# A minibinder interface with a Pedobacter CARDB domain-containing protein

The target was a CARDB domain-containing protein from Pedobacter.

Target sequence: MMKKILMITTLLISGLYSANAQKGKKTDVVVNPNVPAARALPDLTFDLVPVIVTGGSGVEKVPGTKRDIKMGINFIVKNIGMVNAKPSMVYAEYSFMGTQRVGNEIRETMIHRQSEQVTIPAVAMGKDELVKQVFIFRNTPENAYGKEIKLRLVIVATGVGSQNELSKANNSSAEITMNMIP

Starting binder sequence: KERSAMSSDEQDRALLRLNRALYEIMRTYSDPEEARRAIIQLGQEFIRDNGVDVEAVVQVVRQFLQNIEASARRRRRAAAAARRRSSRSRRRRR

Co-folded model of the target and the binder:
């Protein structure tokens, strides 16, 4: 285990130096429209699987509200890019198989709900950060209670709170299956 | 024991590693009894091999055990409902 982790870290550092050297050499890659023009960008991704630290089932009701819920989640964000990342935003998203009235029929459909956005600190090039956050979901649908939900974290890819990255395809965490029992 | 307590950061990172391993158990085992045994065994091994707080490990493990029980309950309810529909269909055939 430890030897593989050390070897992976060594290979990652070596890859950074090789990419930087290639960038300075003016290769055919620079003229190819399918290859990024610059490698001087951060690249945020999740490591491991986020852990729910809220007690009980992992979900709590927000006091003083009818259907707002909160989840305490600890997670690791890595910067595998070529420069330091600025602070950014993250949200949690869960989905569950619910029902939706379509005319006179009730049909099964996948329902998605997003939390309010919360902050991720700046992450230096080649480093990771352990982030502890509380995600709040407003007005939870009643048919979510007691259901199995699939939860993931998403680093904001566009708009306010985003930044350019080498890849935004890796901005989602591993999916967690849990039960919505506040 | 070489370390009686880990720092808060070290403990939180260790729990994330445990959490990932428990997630892989859930993907590997479809039988709830096998999953439950594997989860408990991994939690015990993790406590022995790491200097994490036992209560923190118990909290993470408990969440997985609760999820297994809830899923098993849903399966039992679905199976019972299916048997009731099948039984009613046979009676109406007369």
């Amino acid at each position: 285990m430890m030897k593989k982790i050390l070897m992976i870290t060594t290979l990652l550092i070596s890859g950074l130096y090789s990419a930087n050297a290639q960038k300075g050499k003016k290769t055919d890659v620079v003229v190819n429209p399918n290859v990024p023009a610059a490698r001087a960008l951060p690249d945020l991704t999740f490591d491991l699987v986020p852990v729910i630290v809220t007690g009980g089932s992992g979900v709590e009701k927000v006091p003083g509200t009818k259907r707002d819920i909160k989840m305490g989640i600890n997670f690791i964000v890595k910067n595998i890019g070529m420069v330091n990342a600025k602070p950014s935003m993250v949200y949690a998203e869960y989905s569950f198989m619910g029902t939706q009235r379509v005319g006179n029929e009730i049909r099964e459909t996948m329902i998605h709900r997003q939390s309010e956005q919360v902050t991720i600190p700046a992450v230096a090039m080649g480093k990771d950060e352990l982030v502890k956050q509380v995600f709040i979901f407003r007005n939870t649908p009643e048919n979510a209670y007691g259901k199995e939900i699939k939860l993931r974290l998403v680093i904001v890819a566009t708009g306010v709170g985003s930044q350019n990255e080498l890849s935004k395809a890796n901005n989602s965490s591993a999916e967690i299956t849990m039960n919505m029992i506040p | 024991k070489e370390r009686s307590a880990m720092s808060s950061d070290e403990q939180d990172r260790a729990l994330l590693r445990l959490n990932r391993a428990l997630y892989e158990i859930m993907r590997t085992y479809s039988d709830p009894e096998e999953a439950r045994r594997a989860i408990i065994q991994l939690g015990q091994e993790f406590i022995r091999d790491n200097g994490v707080d036992v209560e923190a490990v118990v909290q993470v493990v408990r969440q997985f055990l609760q999820n297994i029980e809830a899923s098993a309950r849903r399966r039992r309810r679905a199976a019972a409902a299916a048997r009731r529909r099948s039984s009613r269909s046979r009676r109406r055939r007369r």

All structures and outcomes described here were computed, and none was checked by experiment.

## The first helix and the target strands

In predicted binding, the binder changes D9F/D12E were a large step backward from the starting design, which remained the template (the best design so far). Binder D12 had rested against target L130 and formed a salt bridge with target K132, while D9 only grazed L130. The variant could not be placed reliably on the target. The longer acid or the bulky ring may have disturbed this end of the first helix.

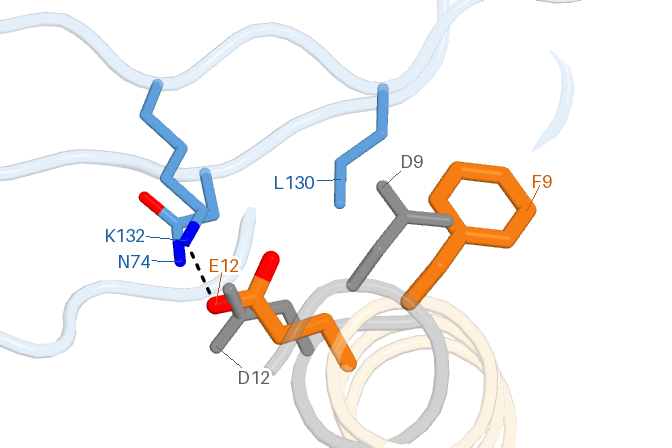
D9F/D12E beside target N74, L130 and K132, with old side chains in gray, new ones in orange and target residues in blue. Only one of the repeated predictions is pictured each time, with dashes for its possible hydrogen bonds; a bond that most other predictions lack is treated as absent in the text.

Modelled binding was reduced after R13K/Y23W. Binder K13 lay against target L130 without the arginine's salt bridge to D128. Binder W23 reached target V49, I176 and T177 but lacked the tyrosine's hydrogen bond to the E175 backbone. The added packing apparently did not repay the polar losses, and the template was kept.

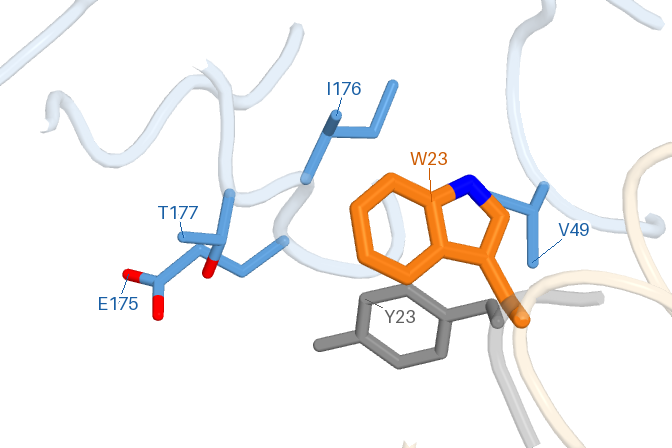
Y23W beside target V49, E175, I176 and T177.

Y23I/V60E greatly weakened predicted affinity and gave no dependable binding mode. Isoleucine could not supply the hydroxyl that binder Y23 had offered target E175. In the third helix, V60E put a charge near the nonpolar target V51, where shedding water would probably be costly. Either change could have been responsible.

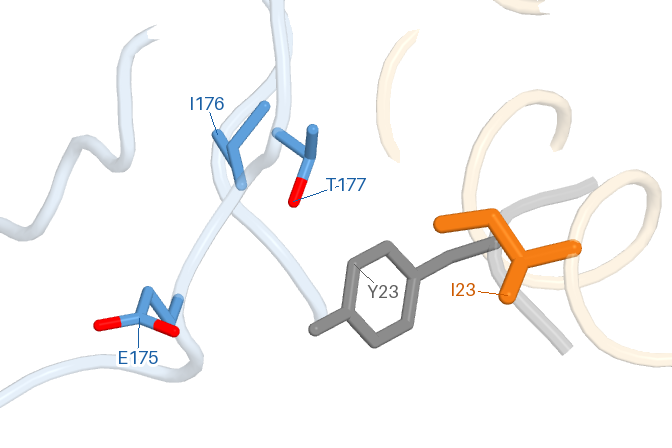
Y23I beside target E175, I176 and T177.

In terms of computed binding, S8E/Y23M was an improvement and became the template. Binder S8 had scarcely reached target K132, whereas the longer, negatively charged E8 formed a salt bridge with it. Binder M23 gave up the hydrogen bond to target E175 and settled against V49, a suitable partner for a flexible nonpolar chain. That hydrogen bond therefore seemed dispensable, although neither change could be credited alone.

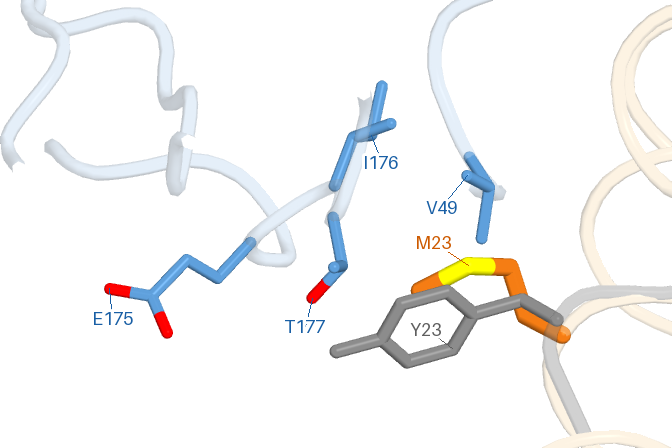
Y23M beside target V49, E175, I176 and T177.

Predicted binding fell sharply after L16F/A56D, and no reliable complex emerged. Binder L16 had occupied a hydrophobic patch formed by target L48, V49, V51, F75 and I76, while binder A56 had no lasting contact. The ring might have crowded the patch, or aspartate, a poor helix former, might have unsettled the third helix.

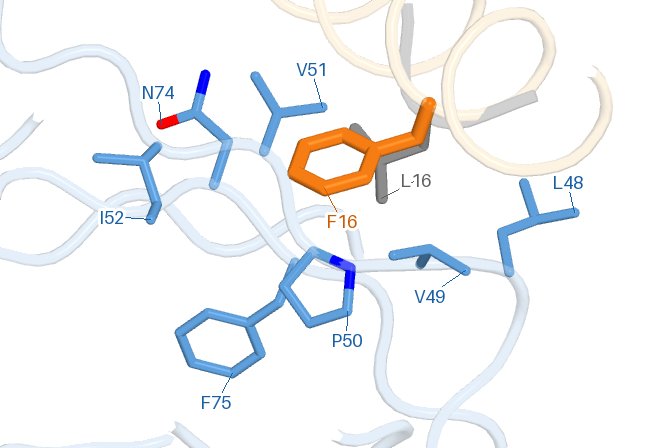
L16F among target L48, V49, V51 and F75.

R13K/L16S also severely weakened expected affinity, leaving the binder's position uncertain. Binder R13 had touched target I76 and paired with D128, and L16 had covered the adjoining patch. A small polar serine would probably leave that patch unfilled, and lysine may again have missed the salt bridge.

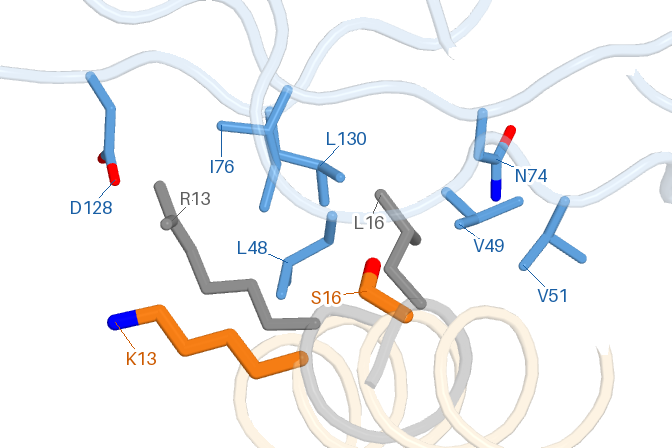
R13K/L16S near target L48, V51, I76 and D128.

For modelled binding, D12K/R13Y was a major setback, with no credible docked arrangement. The changes removed the binder's side of the salt bridges from D12 to target K132 and from R13 to target D128. They also set a positive charge near K132, suggesting that charge complementarity mattered here.

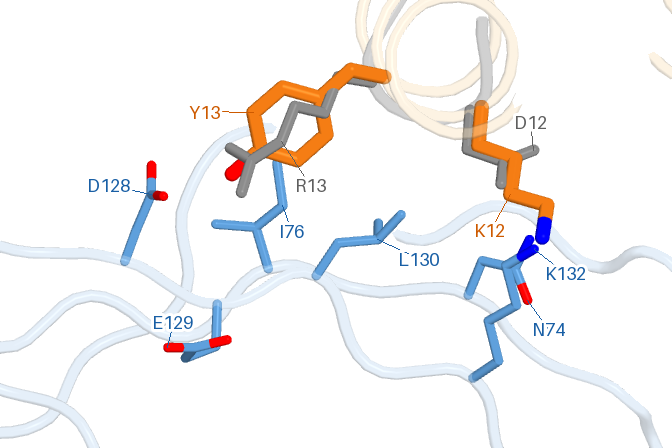
D12K/R13Y near target I76, D128, L130 and K132.

## The third helix and neighbouring contacts

Computed binding was essentially unchanged after D12A/N67L, so the S8E/Y23M template was retained. Binder A12 still touched target L130 but lost the bridge to K132. Binder L67 lay against target T177 and M178 without the asparagine's hydrogen bond to N179. New nonpolar contact may have offset these losses, and binder E8 may have made the acid at position 12 less necessary.

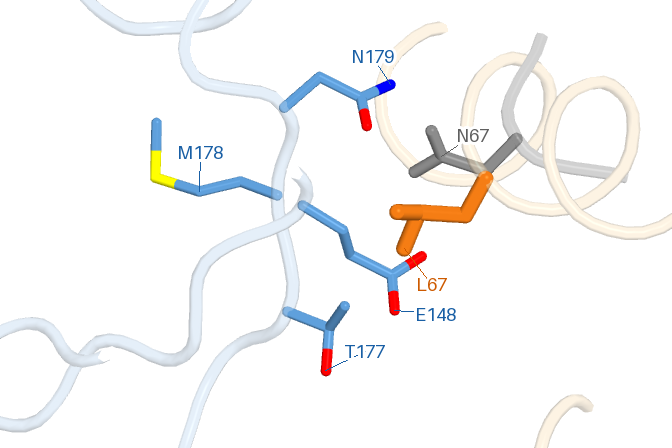
N67L beside target E148, T177, M178 and N179.

L15F/N67H weakened predicted affinity markedly, and the variant found no convincing placement. Binder L15 had only brushed target V51, while binder N67 had contacted target M178 and hydrogen-bonded to N179. Either rigid ring may have fitted poorly, but the contacts did not reveal the cause.

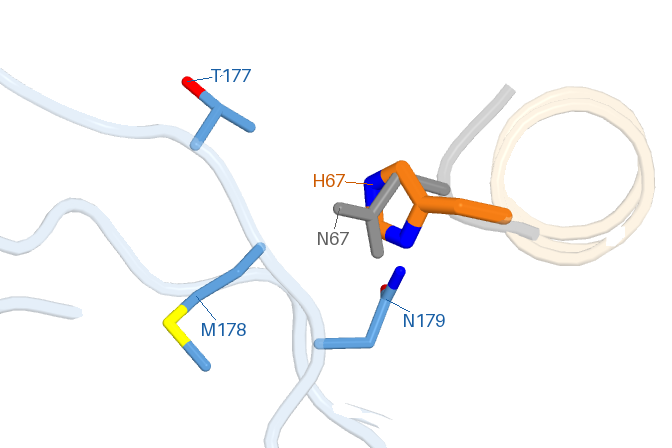
N67H beside target T177, M178 and N179.

In expected binding, V60L/Q66L was an advance and was carried forward. Two marginal contacts became firmer: binder L60 met target V51, and binder L66 lay over target G56. Leucine reaches further than valine, and glycine leaves its backbone open to close approach, so better packing plausibly explained the gain. Binder L16 also exchanged target L48, V49 and F75 for P50 and L130.

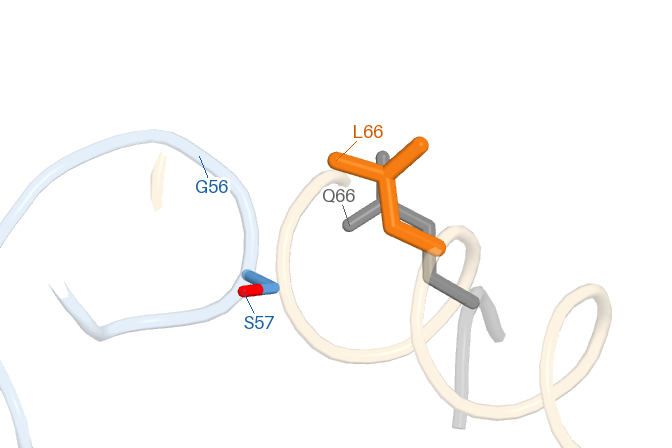
Q66L beside target G56 and S57.

Modelled binding improved after M23H/Q59R, and this variant became the template. Binder M23, which by then leaned on target I176, gave way to a histidine touching both V49 and I176. Binder R59 kept the glutamine's contact with target G55 but lost its hydrogen bond to the V53 backbone. The compact ring may have spanned its two partners better, although its contribution was not isolated.

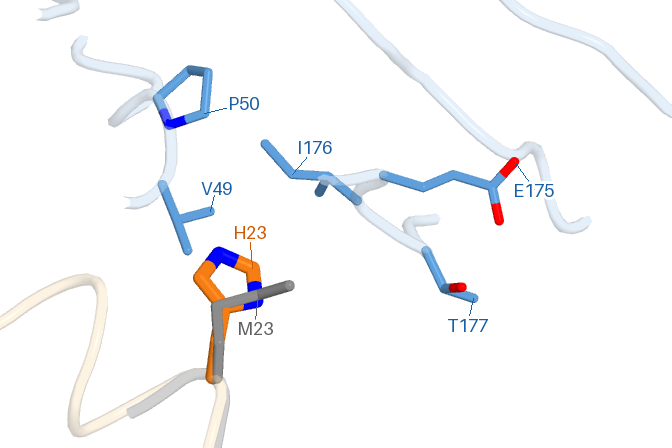
M23H beside target V49, P50 and I176.

## Around target N179 and the hydrophobic patch

N67D/S71R weakened computed affinity and was not kept. Binder N67 had hydrogen-bonded to the target S57 backbone and to both the backbone and side chain of N179. Binder D67 retained only a bond to N179, while R71 lost the serine's bond to that residue and merely skimmed target E148. The binder also shifted. Because an aspartate side chain normally cannot donate hydrogen bonds, loss of the amide probably contributed.

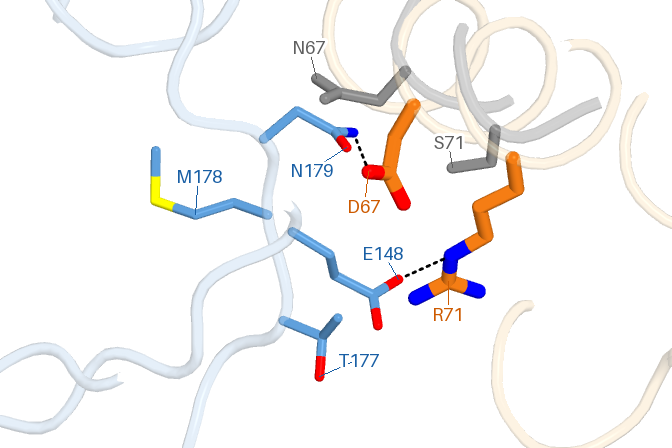
N67D/S71R near target E148, M178 and N179.

In predicted binding, L16F/D49E was neither a gain nor a loss, and the template stood. Binder F16 added target L48, N74 and F75 and released P50, but binder R20 lost target L48 and V49, and binder D12 lost target L130. Binder position 49 stayed out of contact. The patch thus appeared to accept a ring at the expense of neighbouring contacts.

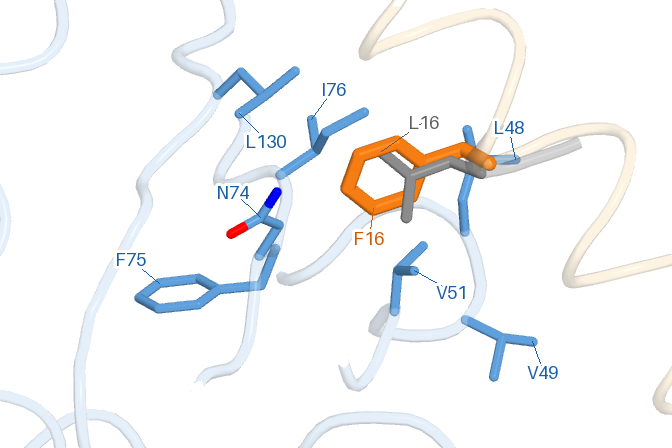
L16F among target L48, V51, N74, F75, I76 and L130.

Expected binding declined after Q63R/S71R. Binder R63 preserved the glutamine's hydrogen bonds to the backbone of target I52 and T54 and added one to G56, but no longer lay against S57 and G58. Binder R59, L66 and N67 each lost a contact with this loop, and R71 gave up the serine's bond to target N179. The larger R63 may have displaced its neighbours, although S71R, common to this variant and N67D/S71R, was also suspect.

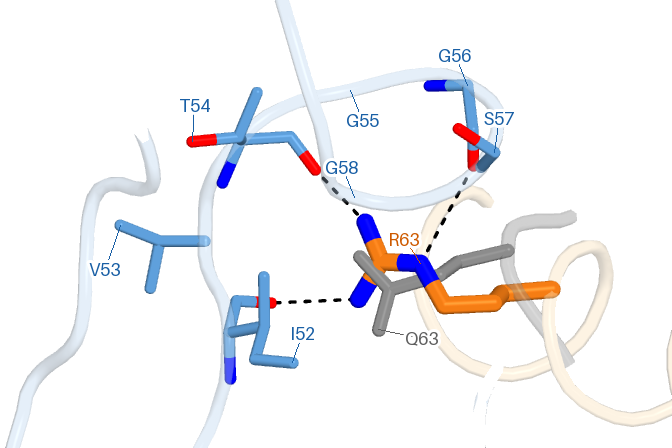
Q63R beside the target loop from I52 to G58.

L16F/R27E left predicted affinity about where it was and was not adopted. Binder position 27 made no persistent contact with either charge. Binder F16 again spread across the patch while D12 and R20 lost packing, which supported the idea of an even trade. The earlier decline with L16F/A56D therefore more likely reflected A56D or the older template than the ring alone.

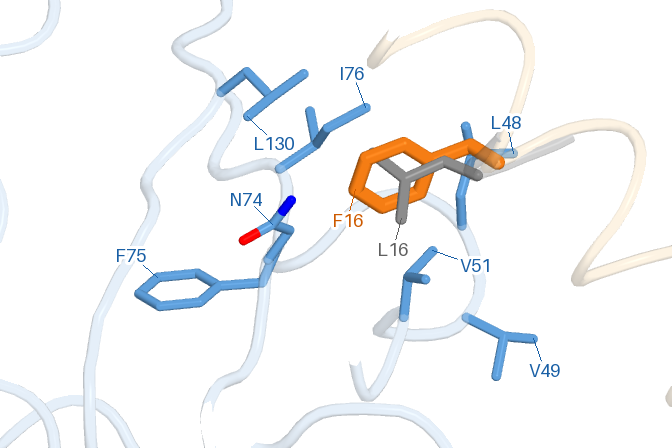
L16F beside target L48, V51, N74, F75, I76 and L130.

## The interface as a whole

The best design carried S8E/Y23H/Q59R/V60L/Q66L. It was predicted to bind far better than the starting design, and its interface was modelled with confidence.

Final binder sequence: KERSAMSEDEQDRALLRLNRALHEIMRTYSDPEEARRAIIQLGQEFIRDNGVDVEAVVRLVRQFLLNIEASARRRRRAAAAARRRSSRSRRRRR

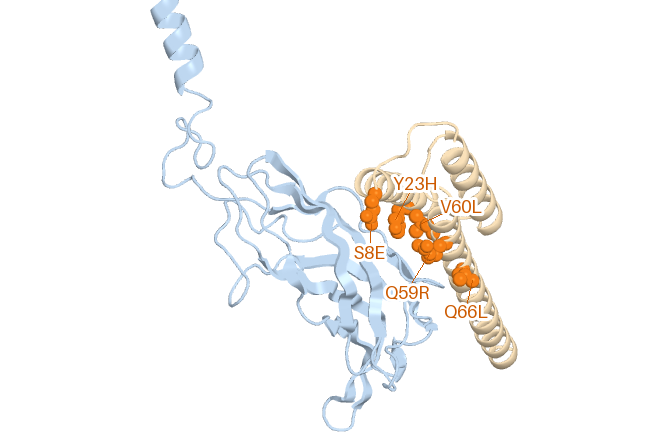
The final complex, with the target in pale blue, the binder in pale orange and side chains that differ from the start as orange spheres.

Along the binder's first helix, the predictions favored acids at positions 8 and 12 facing target K132, and arginine at 13 facing target D128. Binder position 16 suited leucine or phenylalanine on the patch around target V51 and I76, and position 23 suited histidine between target V49 and I176. Binder N19 and R20 also held the target loop around V49, but were never varied.

Along the third helix, the predictions favored leucines at 60 and 66 against target V51 and G56, with R59 accommodated beside target G55. Neutral hydrogen-bonding side chains suited the positions nearby: binder Q63 for the target's loop backbone, and binder N67 and S71 for target N179.

Predicted binding suffered in variants with a positive charge at binder position 12, a replacement for arginine at 13, serine at 16, acids at 56, 60 or 67, rings at 9, 15 or 67, or arginine at 63 or 71. Each of these changes came with a second one, so they stood as cautions whose individual costs remained unresolved.